Side-chain substitutions in a minibinder directed at the macrophage colony-stimulating factor 1 receptor

The target was an Ig-like C2-type domain of the human macrophage colony-stimulating factor 1 receptor: PVIEPSVPELVVKPGATVTLRCVGNGSVEWDGPPSPHWTLYSDGSSSILSTNNATFQNTGTYRCTEPGDPLGGSAAIHLYVKDP

The starting design was a 67-residue minibinder: SSSDYSLIHRDGKNYLRDANGVEREMPFEMELNKDGTITIDYTDKDGKKISTTDPTKAIDAIAALLQ

Modelled complex:
């Protein structure tokens, strides 16, 4: 699967709007981020995590997978939310 | 704090997820717009129907229904 934005790491200020979009050939899934206040919208071959109020609690690695495909890969992005 | 919750749309259903990862199906709606934003339609604690693209507003309001 492919993550948008297509970078290994995304650095944002607290309060930022963050949208992480994953697109695959089949169904995709974000492995549940442990952090709060995301909206997750999964629709077939795409899954979108978004927030309009990023905090340091959202810092972490977010992985997208293709759980219905035994040959499916994964993609990851590290979100770093700066301290206020 | 309501910031401990997330909104989930999966397989045509909508859930509120708590800090422990427990998902509760809730009577709100989510629609993906063409511009990539998500419209969330819910009923607030006063019975007023709200439509918003502000995720934080929606999360706070829906989570408050559990209080």

The site centred on the target strand from Thr39 to Asp43 and the loop preceding it. The binder's first strand paired with this segment, Leu7 and His9 making backbone hydrogen bonds to target Trp38, Leu40 and Ser42. Binder Met30, Leu32 and Ile38 gathered around target Tyr41, while the binder's helix reached target Asn52 and His37.

All structures and binding outcomes here were computed from models, not measured. Each variant was built from, and compared with, the best design at that point, termed the parent.

Scoring of Ser3Leu, Asp4Ile, Met30Tyr and Leu32Ile placed predicted binding far below that of the parent. No reliable pose emerged. In the parent's fourth strand, Met30 lay against target Thr39 and Tyr41, and Leu32 against Tyr41 and Ile48. A rigid ring and a β-branched side chain may have fitted poorly there, although the two loop substitutions could also have contributed.

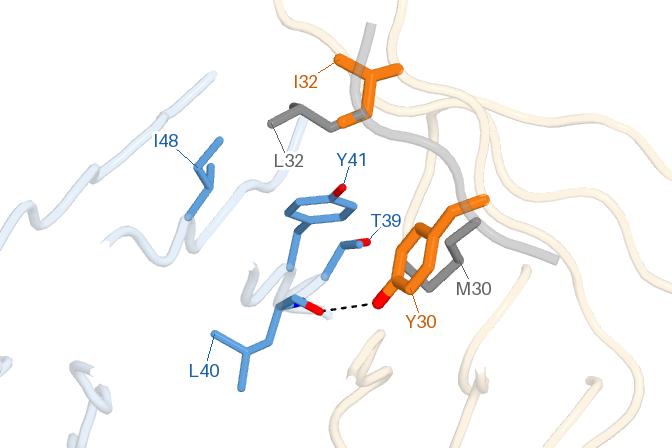
Met30Tyr and Leu32Ile, with old side chains in gray, new ones in orange, and target Thr39, Leu40, Tyr41 and Ile48 in blue. Dashes in these pictures mark polar contacts in a single prediction; the text goes by what most predictions agree on, which may be fewer bonds.

Against the parent, the Asp4Ala, Ile8Trp and Ile59Leu variant ranked far lower for predicted binding. Its placement was uncertain. Ile8 in the first strand had rested on target Leu40, and Ile59 in the helix on target His37, so added bulk or altered branching may have disturbed either contact.

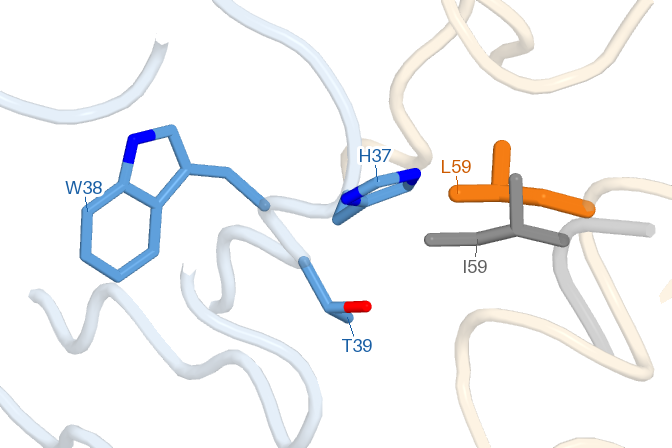
Ile59Leu beside target His37, Trp38 and Thr39.

The set His9Tyr, Ala19Leu and Asp41Asn outperformed the parent in the predictions and was carried forward. Tyr9 kept the backbone bonds and the contact with target Tyr41, and added packing against Ser42. Leu19 brought a binder loop into contact with target Ser35 and Pro36, whereas binder Asn41 made no stable contact. Either larger side chain could have helped by burying more surface.

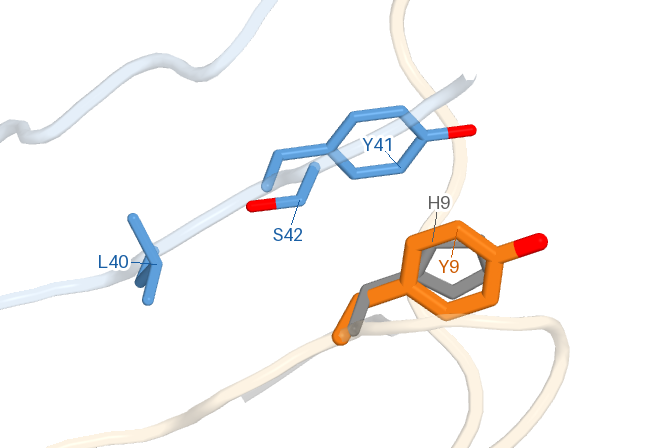
His9Tyr with target Leu40, Tyr41 and Ser42.

Modelling of Ile8Glu, Arg10Met and Leu32Tyr put the variant far below its new parent. No dependable complex was obtained. Plausibly, a charge was unwelcome beside target Leu40, or tyrosine was too large for the place of Leu32 near target Tyr41 and Ile48. Binder Arg10 had only grazed target Ser42.

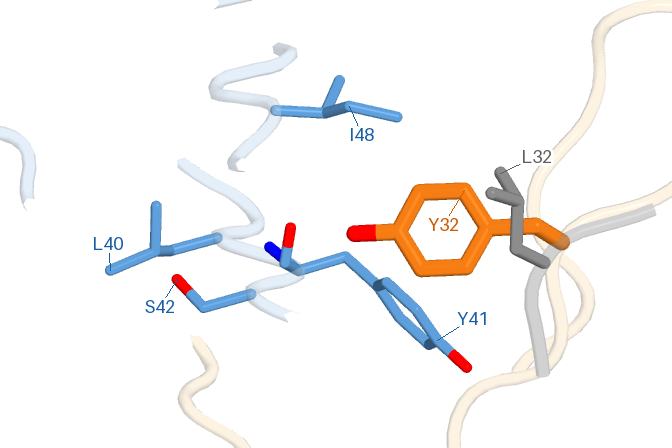
Leu32Tyr, superimposed on the parent's pose, with target Leu40, Tyr41, Ser42 and Ile48.

Compared with the parent, the Tyr5Phe, Asn14Ser, Pro27Asp and Thr53Glu variant ranked higher for predicted binding and replaced it. Phe5 retained the backbone bond to target His37, and the other three had no lasting target contact. Elsewhere, binder Asp11 and Thr56 gained backbone bonds to target Ser42 and Asn52, respectively, and Met30 reached target Leu40, while Tyr9 stopped packing against Ser42. The benefit may therefore have been indirect.

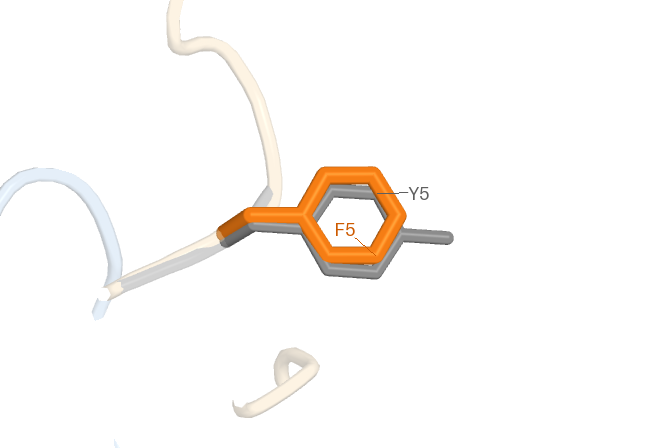
Tyr5Phe, with no target residue near enough to be drawn.

Together, Ser2Asp, Thr43Val, Lys49Pro and Ile50Gln were predicted to outperform the parent, and all four were retained. Ser2 had brushed target His37 and Asn53, but Asp2 made no persistent contact, nor did the other three in the fifth and sixth strands. These contacts did not explain the gain.

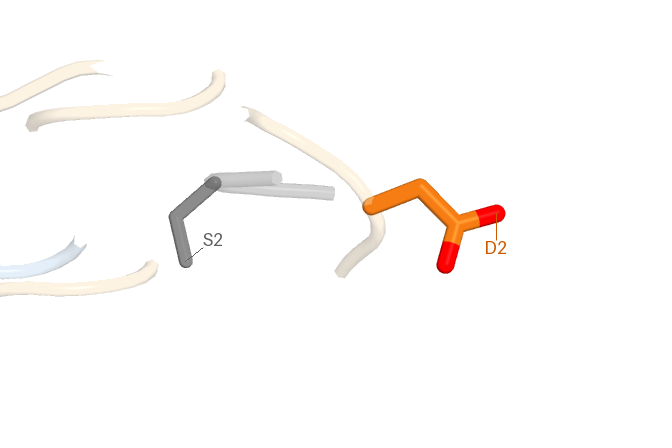
Ser2Asp, with the old binder superimposed on the new pose and no target residue within drawing range.

Scoring placed Glu31Gln, Leu32Phe and Ile59Leu far below the parent in predicted binding. Position 31 remained marginal and Phe32 still met target Tyr41 and Ile48, but Leu59 scarcely reached target His37. The binder shifted, losing the hydrogen bonds from its Ser6 to target Ser35 and His37. Preserving hydrophobic character was apparently insufficient when shape changed.

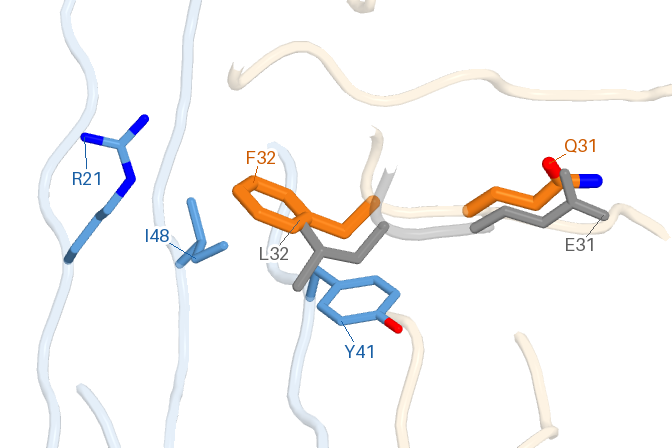
Leu32Phe and Glu31Gln near target Arg21, Tyr41 and Ile48.

Relative to the parent, the Ser3Ala, Leu32Phe and Ile59Gln variant ranked far lower in computed binding. It could not be placed with confidence. Ser3 had bonded to target His37 through its backbone, which alanine could also do, so the ring at 32 and the polar group at 59 seemed likelier causes.

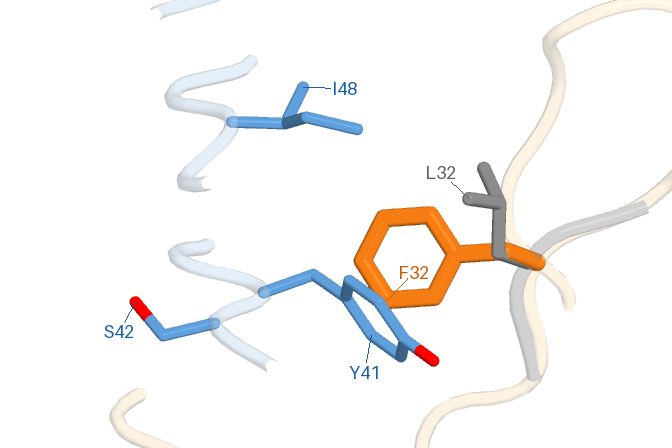
Leu32Phe, overlaid on the parent's pose, with target Tyr41, Ser42 and Ile48.

The combination of Phe5Met, Leu7Thr, Leu19Met and Pro55His was predicted to underperform the parent severely. Leu7 had paired with target Trp38 and Leu40, whereas Thr7 paired with Ser35 in a displaced pose. Met5 lost the bond to target His37, and Met19 the contact with Pro36. New hydrogen bonds from His55 to target Thr39 and Ser50 apparently could not compensate for the altered strand pairing.

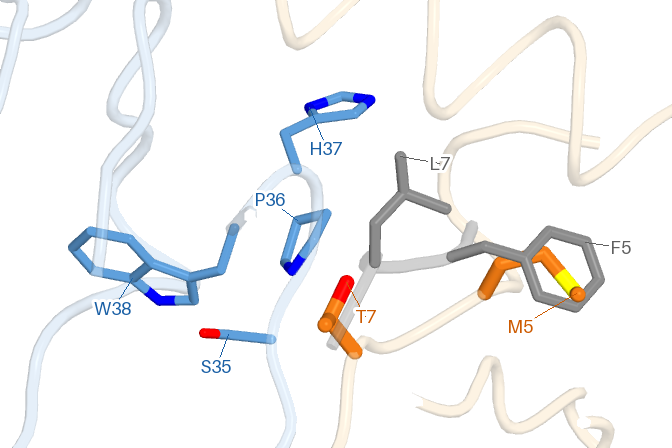
Leu7Thr and Phe5Met beside target Ser35 to Trp38, with the old binder overlaid on the new pose.

Modelling of Asp4Phe, Tyr9Leu, Asp11Tyr and Gly36Tyr placed the variant below the parent. Phe4 gained packing against target Pro36 and Gln57, and Leu9 preserved the contacts of Tyr9. Tyr36 lay against target Arg21 and Ile48 but lacked glycine's backbone bond to Arg21, and Tyr11 lost the bond to target Ser42. The lost bonds may have outweighed the added packing.

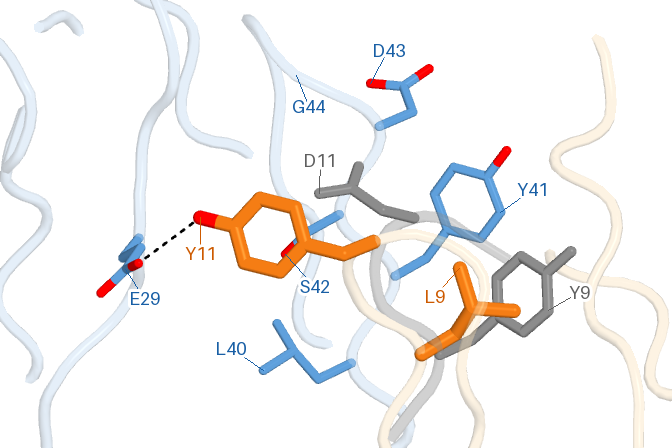
Tyr9Leu and Asp11Tyr with target Glu29 and Leu40 to Gly44.

Benchmarked against the parent, the Asp11Glu, Arg17Pro, Met30Val and Ile38Val variant ranked far lower for predicted binding. Glu11 kept its backbone bond and Val38 added contacts with target Thr39 and Ser50, but Pro17 lost the bond to target Ser35, Val30 no longer reached Leu40, and the binder moved. Proline, lacking an amide hydrogen, may also have disrupted the second strand.

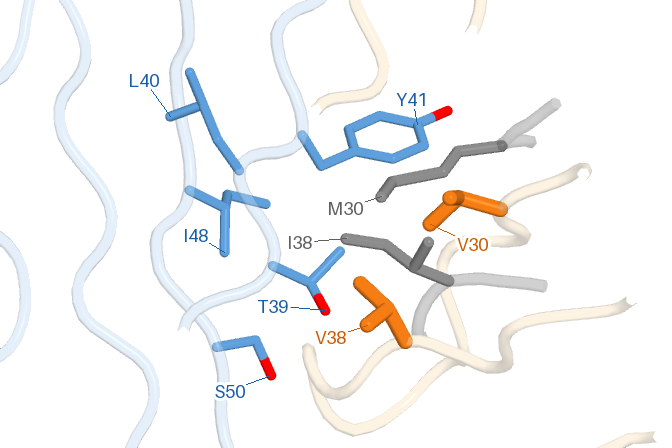
Met30Val and Ile38Val facing target Thr39, Leu40, Tyr41, Ile48 and Ser50.

The set Ser6Gln, Ile8Gln, Leu19Arg and Ile59Lys fell far short of the parent in the predictions. Ser6 had bonded to the target backbone at Ser35, His37 and Trp38, where the longer glutamine made only glancing contact. Gln8 still met target Leu40, but Arg19 and Lys59 gave up packing against Pro36 and His37, respectively, and the pose changed. Long polar side chains seemed ill suited to this target loop.

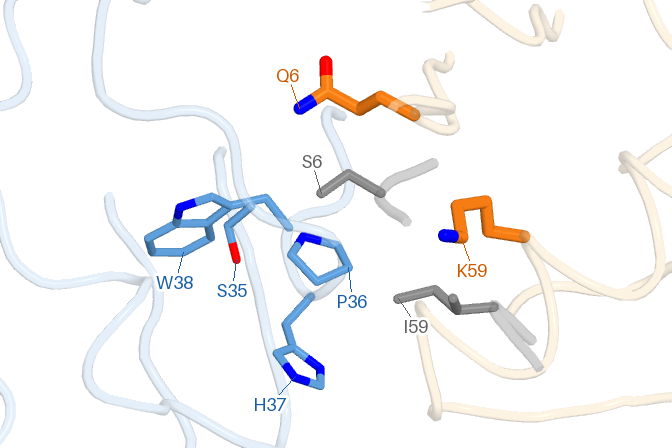
Ser6Gln and Ile59Lys around target Ser35, Pro36, His37 and Trp38.

Scoring of Tyr9Ile, Asp11Asn and Pro55Leu put expected binding far below that of the parent. The binding mode was unresolved. The variant removed both an aromatic neighbour of target Tyr41 and a helix proline that had rested on target Thr51 and Asn52, and either loss could have mattered.

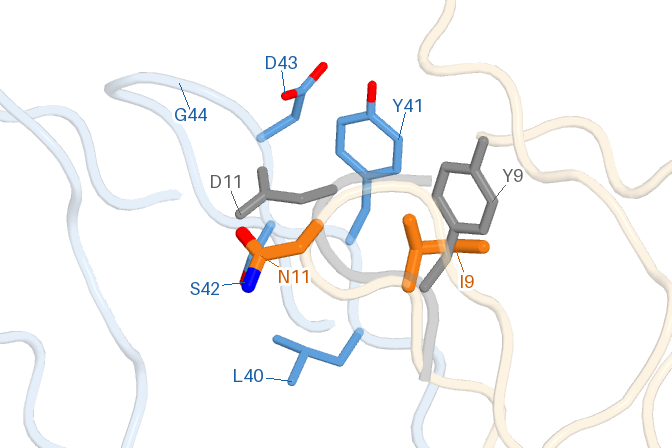
Tyr9Ile and Asp11Asn along target Leu40 to Gly44.

Against the parent, the Leu32Phe, Ile40Leu and Asp54Ser variant ranked far lower in modelled binding. It yielded no trustworthy pose. Binder Ile40 had only skimmed target Thr39, while Asp54 had hydrogen-bonded to target Asn52. Phe32 had now appeared in three poor variants, which implicated the ring without isolating it.

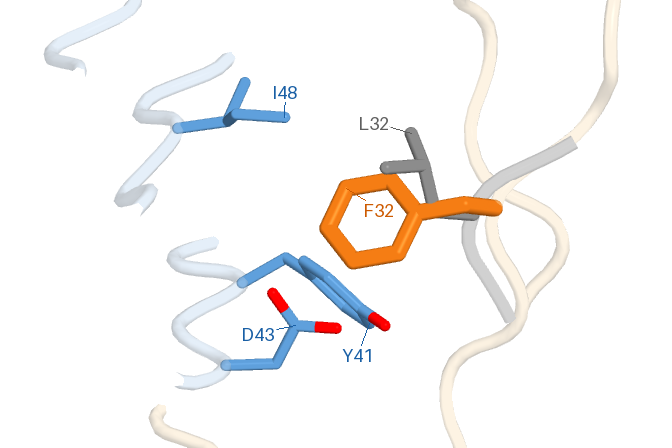
Leu32Phe, placed in the parent's pose, with target Tyr41, Asp43 and Ile48.

Jointly, Arg10Lys, Asp11Met and Ile59Tyr were predicted to underperform the parent by a wide margin. Lys10 remained peripheral and Tyr59 still contacted target His37, but Met11 lost the backbone bond to target Ser42. Backbone bonds from binder Gly36 and Thr56 also disappeared, suggesting a loosening across the interface.

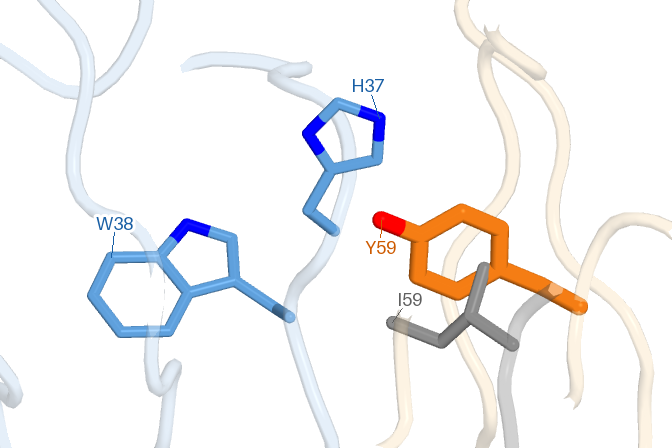
Ile59Tyr next to target His37 and Trp38.

Modelling of Asp4Tyr, Phe5Tyr, Tyr9Phe and Leu19Ala left the variant far below the parent. Tyr5 and Phe9 preserved their backbone bonds, and Tyr4 packed against target Pro36, which the short Ala19 no longer reached. Binder Asp11 lost its bond to target Ser42, and Met30 and Pro55 lost some packing. The missing leucine or Tyr9 hydroxyl may have contributed.

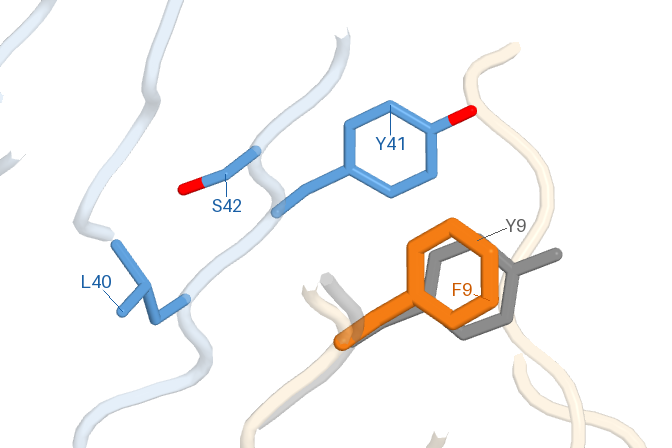
Tyr9Phe beside target Leu40, Tyr41 and Ser42.

The best design combined His9Tyr, Ala19Leu and Asp41Asn with Tyr5Phe, Asn14Ser, Pro27Asp and Thr53Glu, and with Ser2Asp, Thr43Val, Lys49Pro and Ile50Gln. It had a confidently modelled interface and ranked far above the starting design for predicted binding. Its sequence was: SDSDFSLIYRDGKSYLRDLNGVEREMDFEMELNKDGTITINYVDKDGKPQSTEDPTKAIDAIAALLQ

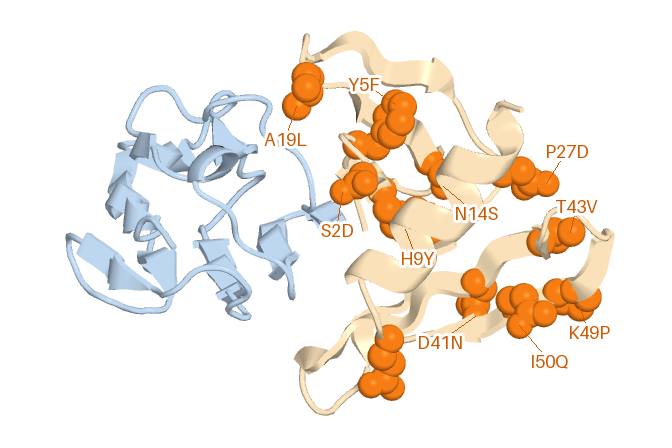
The final complex, with the target in pale blue, the binder in pale orange and side chains differing from the start as orange spheres.

Overall, the predictions favoured a binder whose residues 5 to 11 paired through the backbone with target His37 to Ser42. This segment did best with a small hydrogen-bonding serine at 6, aliphatic Leu7 and Ile8, tyrosine at 9 and aspartate at 11. Around it, the preferred binder placed hydrophobic Met30, Leu32 and Ile38 against target Tyr41, Leu19 against Pro36 and Ile59 against His37, with Arg17 bonding to target Ser35 and Asp54, Pro55 and Thr56 engaging target Asn52. Although no substitution was tested alone, the predictions argued against aromatic residues at 32, replacing Ile8 or Ile59, and trading backbone hydrogen bonds for extra packing.